The binder, an antibody Fv, covers a helical face of a thioredoxin-like domain-containing protein from Paracoccus thiocyanatus, along with neighbouring loops and the start of the target chain. Every structure and outcome here is a model's prediction, and none has been checked by experiment.

Target sequence: MYKFCRQSFRLKQLSGPWFAALLVLLAGSWGAAAAELRLLMFEQPGCIYCARWDAEIAPQYPLTDEGKAAPLRRLQFRDPVPPELELDRPVTFTPTFVLLDGNVEAGRLEGYPGEDFFWPLLARLIAGTETAH

Starting design: VH: EVQLVQSGAEVKKPGESLKISCKGSGYTSTKYFVSWVRQMPGKGLEWMGFINIKYSTTNYAPSFQGQVTISADKSISTAYLQWSSLKASDTAMYYCAREGNFDHPVGLASWGQGTLVTVSS VL: DIQMTQSPSSLSASVGDRVTITCRASQSIDDDLAWYQQKPGKAPKLLIYAASSLQSGVPSRFSGSGSGTDFTLTISSLQPEDFATYYCQQSFWGPLTFGQGTKVEIK

The two are predicted to dock like this:
């Protein structure tokens, strides 16, 4: 069993390859249905950090701008990943939040950093999928 | 400084209801969950569950699910532990406790003084 | 539920002794382990969090080590105020669980 995300300030960075991939993705997703964002939450029973997220984020998530932009989809950690999803790497612990642009991973938050840090980190991931002006 | 003050000791009979309180003072950071911990006479510590006092959302230990109700009143920074029908086996010391202000769950840094509940016929 | 087994259940020691208490988890809890001290009639007091981090205000004679399933609390030189019951607690899996306690008594 892998560890909970206890590192509230260590988001796995996608910035280097991410920036280059973002330029390609923006070109590839220009005007496409790829604007359909979704937030995957990989969870498992007994995950205390999943329980904390459920206690302080889940009740408000669908009411927020972030939640409306990227509706939640929950997946069980132990279930096979749906084959249509293109993830950058395997999910190795819970909770893991994967932002999808269509079926393609646009970024992730590995673990739950607490309420105060979750929202700005998610907003940054969502902003990273938008077309630059 | 976070300080937790619990309601006073209770002597009850089986079948009676009871609600005990845990009032927090100091800063009411949204990062703090309040846990309830039972200690039966001469026994160790048992985690009963937690509540997020901002959203009143709970998580119970399975052995306490349906046996007690954990609730909160955000406006007065108070958590509650409640029985609808006490049993003699509910005789114990009950603590409330909060995690510290760390970025990850690391332990119960602040504890109330405890509320002794005695249930006897 | 994660079973936390402490060893020994009790021990007798003299002021100045090095005391070691162990805690074993029934499955990996990474380093999500805390140690508490409890004196009769008092609430527990947090000593160690994240297996090895010393809580603010706790004397440096207390130390913790371990990860995964095996953890140790060490008191390098026992003082008169250290006679108490000690508990480990895991916070990796719900429900959170405590060890059964280790009573440290004066010899």
């Amino acid at each position: 069993m892998y560890k909970f995300c206890r590192q509230s300030f260590r988001l796995k960075q996608l910035s280097g390859p991410w920036f280059a991939a973002l330029l390609v993705l923006l070109a590839g997703s220009w005007g496409a249905a790829a604007a359909e964002l979704r937030l995957l939450m990989f969870e498992q029973p007994g995950c205390i950090y999943c329980a904390r997220w459920d206690a302080e984020i889940a009740p408000q998530y669908p009411l927020t701008d972030e939640g409306k932009a990227a509706p939640l989809r929950r997946l069980q950690f132990r279930d096979p990943v749906p084959p249509e999803l293109e993830l950058d790497r395997p999910v190795t612990f819970t909770p893991t939040f994967v932002l999808l642009d269509g079926n393609v991973e646009a970024g992730r938050l590995e673990g739950y950093p607490g309420e105060d840090f979750f929202w700005p980190l998610l907003a940054r991931l969502i902003a990273g999928t938008e077309t630059a002006h | 400084e976070v300080q937790l003050v619990q309601s006073g000791a209770e002597v009850k009979k089986p079948g009676e209801s009871l609600k005990i309180s845990c009032k927090g003072s100091g800063y009411t950071s949204t990062k703090y969950f309040v846990s309830w911990v039972r200690q039966m006479p001469g026994k160790g510590l048992e985690w009963m569950g937690f509540i997020n006092i901002k959203y009143s959302t709970t998580n119970y230990a399975p052995s306490f699910q349906g046996q007690v109700t954990i609730s909160a009143d955000k406006s007065i920074s108070t958590a509650y532990l409640q029985w609808s029908s006490l049993k003699a086996s509910d005789t114990a010391m009950y603590y409330c406790a909060r995690e510290g202000n760390f970025d990850h769950p690391v332990g119960l840094a602040s504890w109330g003084q405890g509320t002794l509940v005695t249930v006897s016929s | 539920d994660i079973q936390m087994t402490q060893s020994p259940s009790s021990l007798s020691a003299s002021v100045g002794d090095r005391v070691t208490i162990t805690c074993r988890a029934s499955q990996s809890i990474d380093d999500d382990l805390a140690w508490y001290q409890q004196k009769p009639g008092k609430a527990p007091k947090l000593l160690i969090y994240a297996a090895s981090s010393l809580q603010s205000g706790v004397p440096s004679r207390f130390s913790g080590s371990g990860s995964g399933t095996d953890f140790t609390l060490t008191i390098s030189s026992l003082q008169p105020e250290d006679f108490a019951t000690y508990y480990c607690q895991q916070s990796f899996w719900g429900p959170l669980t405590f060890g059964q306690g280790t009573k440290v008594e004066i010899k």

Numbering runs sequentially along each chain, not by an antibody scheme. Binder residues are marked heavy or light, and unmarked residues are the target's. Initially, the heavy chain lies along the helix bearing R52, A55 and E56 and reaches E115, while the light chain meets G46 to Y49 and the N-terminal segment. Each candidate mutates the current lead, the best design so far.

What happens with heavy F33L, Y55F and E99Q plus light D31L? The candidate underperforms the starting design in silico. Heavy E99 gives up its salt bridge to R52, the smaller heavy L33 loses A55, and heavy F55 lacks the hydroxyl that bonded to Q60 and E115. Light position 31 makes no steady contact either way. Any of the losses could be responsible.

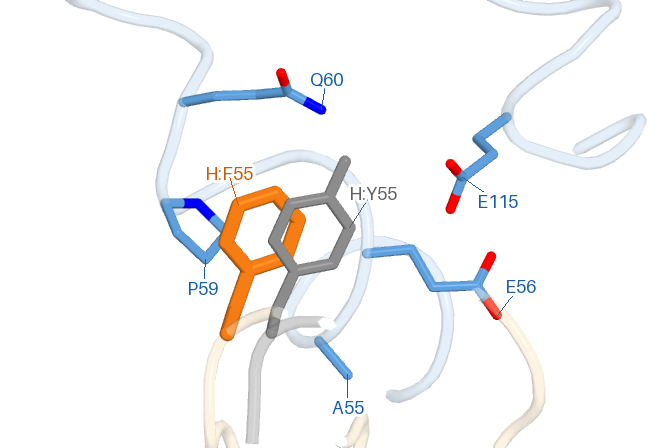
Heavy Y55F near target E56, P59, Q60 and E115, with the old side chain gray, the new one orange and target residues blue. Dashes in these pictures mark polar contacts in a single prediction; a bond that most other predictions lack is treated as absent in the text.

How do heavy N59E and D103Q fare? In silico, they underperform. Heavy position 59 only grazes A51 before and after, heavy position 103 loses a faint touch on P113, and heavy F50 slips off A51. Such small changes do not clearly explain the result.

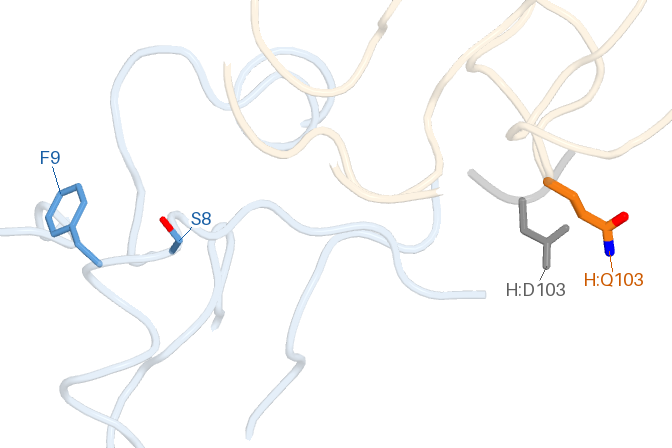
Heavy D103Q with target S8 and F9.

What about heavy K31R, F102Y and V106I with light F92V? This set outperforms in silico and becomes the current lead. Heavy F102 had no steady contact, but the tyrosine hydrogen-bonds to E56 and rests against G114 and E115. Light V92 trades K3 and F4 for C5 and a backbone hydrogen bond with I48. Heavy I106 just reaches R52, while heavy R31 stays free. The added hydrogen bonds plausibly help, though neither is tested alone.

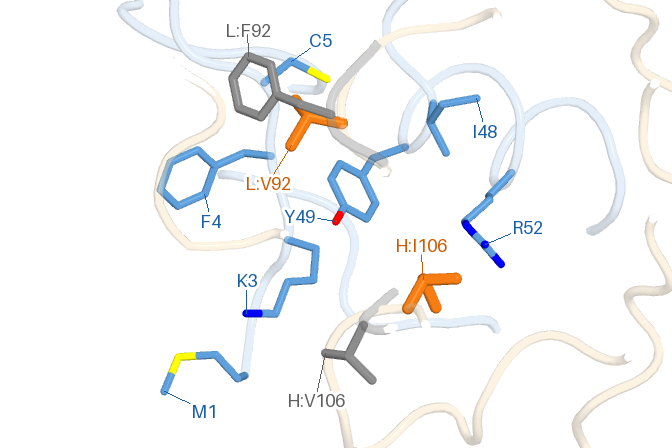
Light F92V and heavy V106I with target K3, F4, C5, I48 and R52.

Where do heavy F50I and Y102D take the design? It underperforms by a wide margin in silico, with no reliable pose. Heavy F50 had covered A51, and heavy Y102 had lain against E56 and E115. Both rings go, and an aspartate beside two glutamates would probably be repelled.

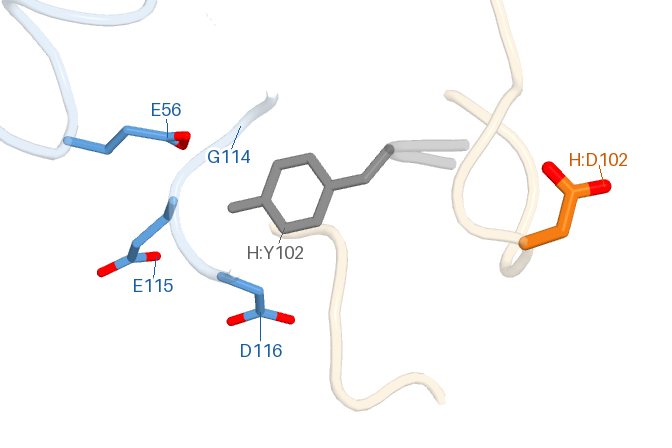
Heavy Y102D, laid onto the earlier pose, near target E56, E115 and D116.

Suppose the mutations are heavy R31Y and F50W with light S91Y and L96K? The candidate greatly underperforms in silico. The model cannot place it confidently, so only the old contacts offer clues. Lysine puts a charge where light L96 met hydrophobic I48, and larger rings may crowd heavy position 50, beside A51, and light position 91, beside I48 and Y49.

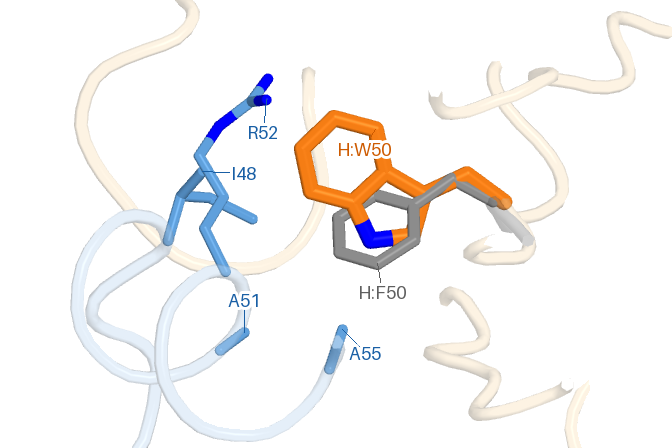
Heavy F50W, laid onto the earlier pose, near target I48, A51, R52 and A55.

What comes of pairing heavy Y55F with heavy P105H? The pair outperforms in silico and is carried forward. Heavy F55 lies on E56 and P59, giving up the tyrosine's bonds to Q60 and E115, and heavy N52 and Y102 lose their bonds to E56. However, heavy H105 hydrogen-bonds to K3, which the proline only rested against, light D31 forms a salt bridge with K3, and heavy H104 meets M1. These N-terminal gains may outweigh the losses. Heavy Y55F also appeared in the first candidate, so its own effect is unclear.

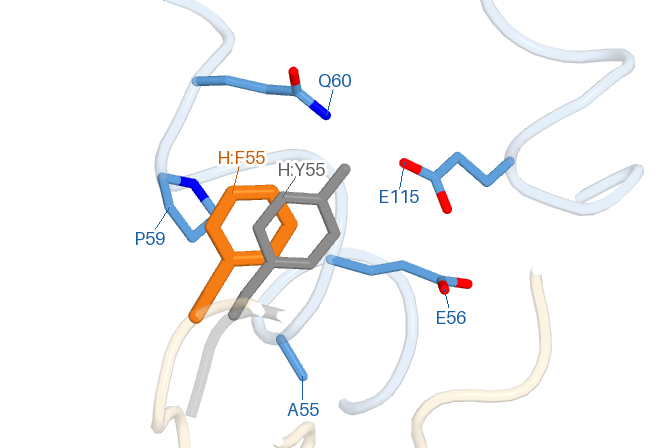
Heavy Y55F with target E56, P59, Q60 and E115.

How does the current lead respond to heavy T30N and K54Y plus light G94D and L96I? The result underperforms in silico. Heavy position 54 loses its salt bridge to E115, and heavy position 30 its slight contact with D116. Light D94 keeps the backbone bond to G46 and adds packing on G46 and I48, while light I96 stays on I48. The lost bridge or a carboxylate beside hydrophobic I48 could be the cost.

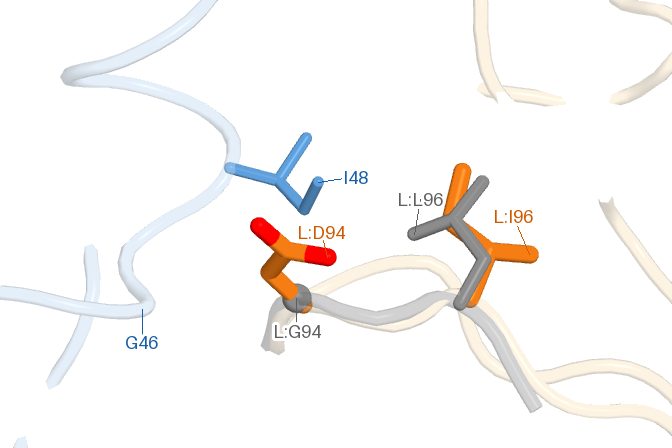
Light G94D and L96I with target G46 and I48.

What if heavy E99Y accompanies light D30E, S91L and G94K? This underperforms heavily in silico, and no dependable pose emerges. Tyrosine cannot reproduce the salt bridge from heavy E99 to R52, and a longer acid at light position 30 may pair differently with R6. Light positions 91 and 94 also gain bulk near I48 and G46, leaving several suspects.

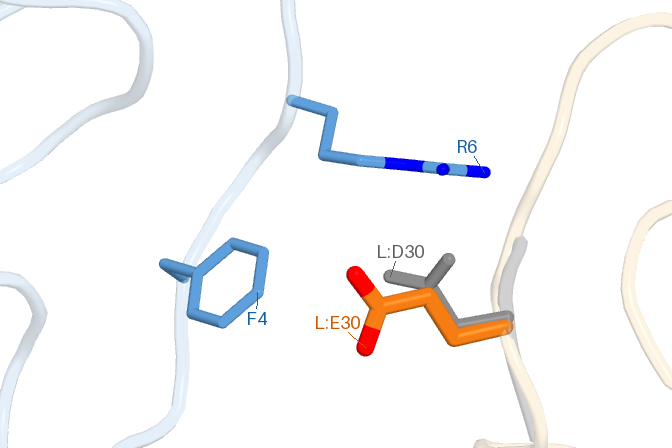
Light D30E, laid onto the earlier pose, near target F4 and R6.

What follows from heavy R31L and I106T with light S28A and L96H? In silico the candidate underperforms badly, its placement uncertain. Light S28 had no steady contact, and removing heavy R31 should ease repulsion from R52. Likelier causes are the more polar replacements for heavy I106, which lay along R52, and light L96, which covered I48.

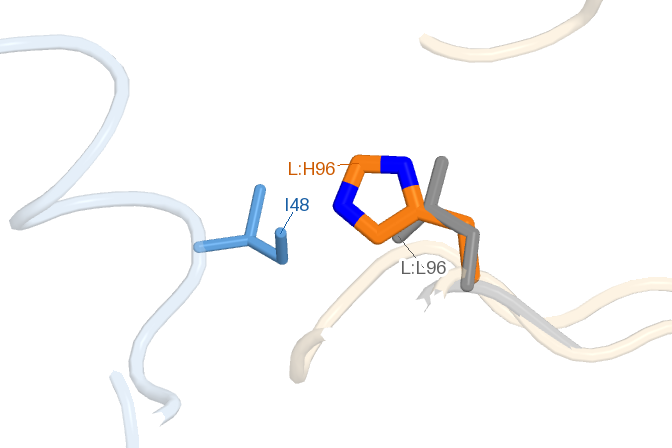
Light L96H, laid onto the earlier pose, beside target I48.

How does heavy F33T do alongside light D32E, V92F and G94N? The combination underperforms sharply in silico. The ring of heavy F33 spanned R52, A55 and E56, whereas threonine hardly reaches the helix. Light E32 keeps the bond to Y49 but loses the K3 salt bridge. Light F92 spreads over F4, C5 and R6 but lacks the backbone bond to I48, and light W93 leaves Q44 and C47. Light N94 adds packing on G46 and I48, evidently too little to compensate.

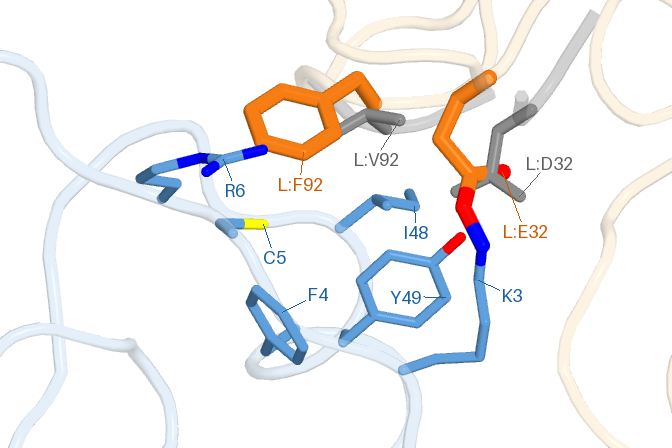
Light V92F and D32E with target K3, F4, C5, R6, I48 and Y49.

And heavy F33V with light G94E? Together they underperform by far in silico. Heavy V33 only brushes R52 and E56, although heavy F50 and N52 gain contact with A55. Light E94 retains the G46 backbone bond and lies against I48. A short side chain at heavy position 33 again accompanies a large drop, suggesting that the ring matters, though the new acid may contribute.

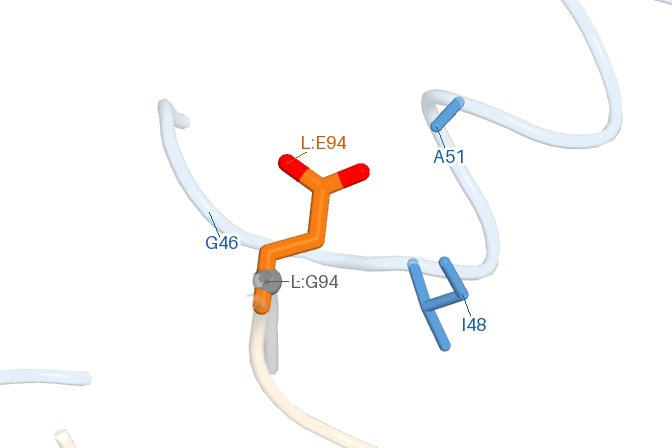
Light G94E with target G46, I48 and A51.

What is the effect of heavy N52I and F55Y? The candidate severely underperforms in silico and yields no trustworthy pose. Heavy N52 had only skimmed A55 and E56, while heavy F55 lay on E56 and P59. Earlier leads accommodated that tyrosine, so suspicion falls on the branched isoleucine, which may disturb its loop.

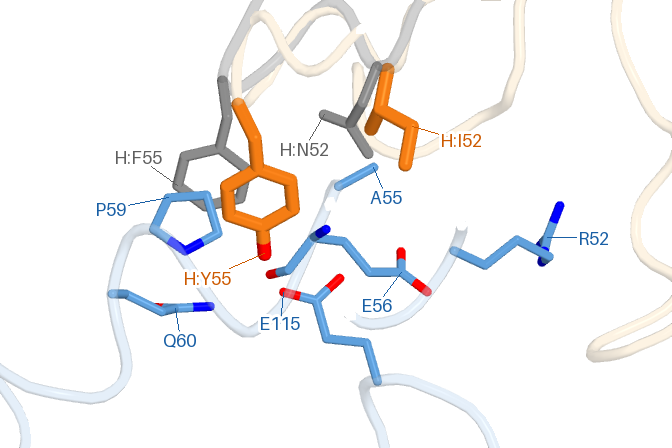
Heavy F55Y and N52I, laid onto the earlier pose, near target A55, E56, P59 and Q60.

How about heavy R31L and D103E plus light Q27I and S91N? They underperform in silico. Heavy E103 now reaches F117, light I27 meets K3, and light N91 hydrogen-bonds to R52, while heavy L31 has no steady partner. But the pose shifts: heavy H104 leaves M1 and K3, and light D31 loses its K3 salt bridge. The new contacts apparently do not repay those displaced.

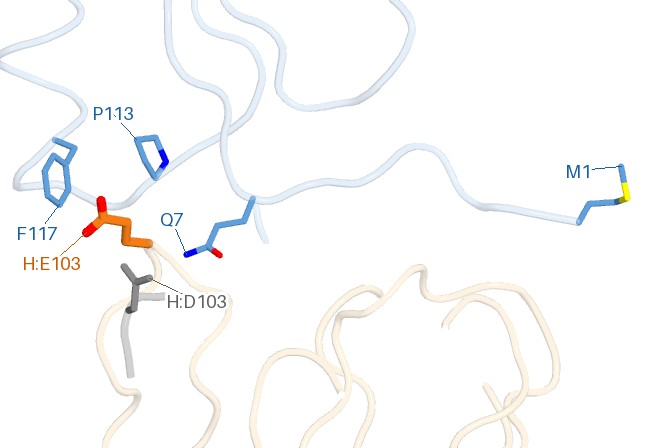
Heavy D103E with target M1, Q7, P113 and F117.

What do heavy K54E and H104F bring with light D30N and G94N? This candidate outperforms in silico and takes over as the current lead. Heavy H104 had touched M1, K3 and the P113 backbone; phenylalanine nestles among K3, Y49, R52, Y112, P113 and G114. Heavy position 54 loses its salt bridge to E115, but heavy R31 forms one instead. Light N30 exchanges the R6 salt bridge for packing and a backbone bond at F4, and light N94 adds packing on G46 and I48. The ring's broad burial is an appealing explanation, though no candidate isolates it.

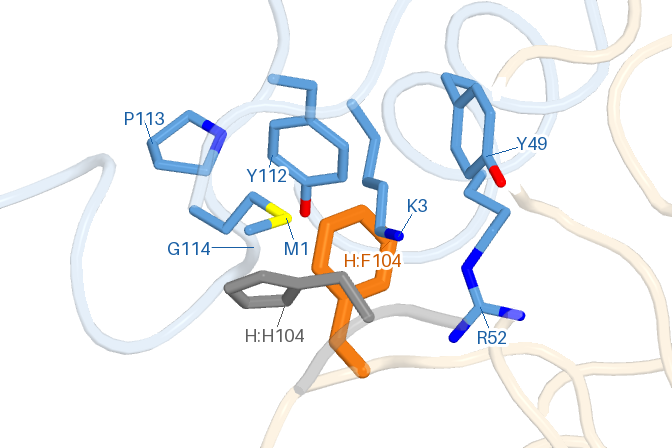
Heavy H104F with target K3, Y49, R52, Y112, P113 and G114.

What results from heavy F33L and N52L? The pair underperforms in silico. Heavy L33 retains only R52 of the ring's former partners. Heavy L52 settles onto A55 and E56, but heavy F50 swaps I48 and R52 for A51, heavy F55 leaves E56, and heavy E99 sits unfavorably near E56. Leucine at heavy position 33 again seems to cover the helix less well.

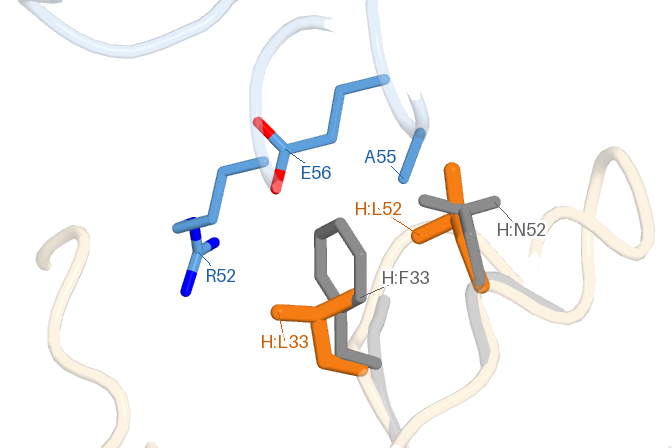
Heavy F33L and N52L with target R52, A55 and E56.

The best design carries heavy K31R, K54E, Y55F, F102Y, H104F, P105H and V106I with light D30N, F92V and G94N. It far outperforms the start in silico, and its interface is predicted with confidence.

Final design: VH: EVQLVQSGAEVKKPGESLKISCKGSGYTSTRYFVSWVRQMPGKGLEWMGFINIEFSTTNYAPSFQGQVTISADKSISTAYLQWSSLKASDTAMYYCAREGNYDFHIGLASWGQGTLVTVSS VL: DIQMTQSPSSLSASVGDRVTITCRASQSINDDLAWYQQKPGKAPKLLIYAASSLQSGVPSRFSGSGSGTDFTLTISSLQPEDFATYYCQQSVWNPLTFGQGTKVEIK

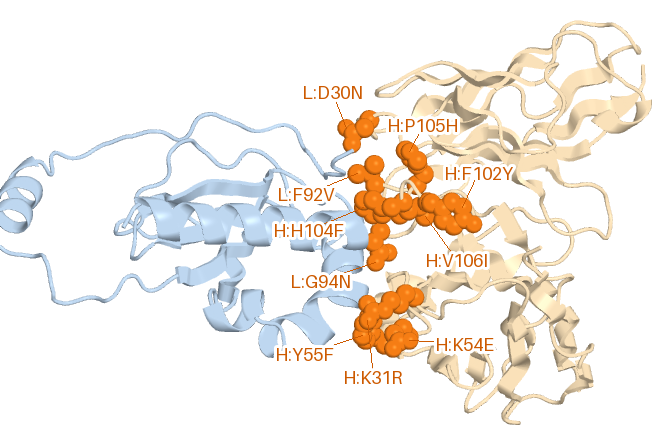
The final complex, with the target pale blue, the binder pale orange and side chains that differ from the start as orange spheres.

The predictions favor aromatic cover along the target's helical face: heavy F33 over R52, A55 and E56, heavy F50 on I48 and R52, heavy F55 by P59, and heavy F104 between Y49 and Y112 to G114. They favor complementary charges, with heavy E99 facing R52, light D32 facing K3 and heavy R31 facing E115. Around G46 to Y49, they favor backbone hydrogen bonds from light S91, V92 and N94, flanked by hydrophobic light W93, light L96 and heavy I106. Since mutations always came in groups, the cautions are inferences: avoid shrinking heavy F33, replacing heavy E99, enlarging light S91, making light L96 polar, or placing a charge at light position 94 or an acid at heavy position 102.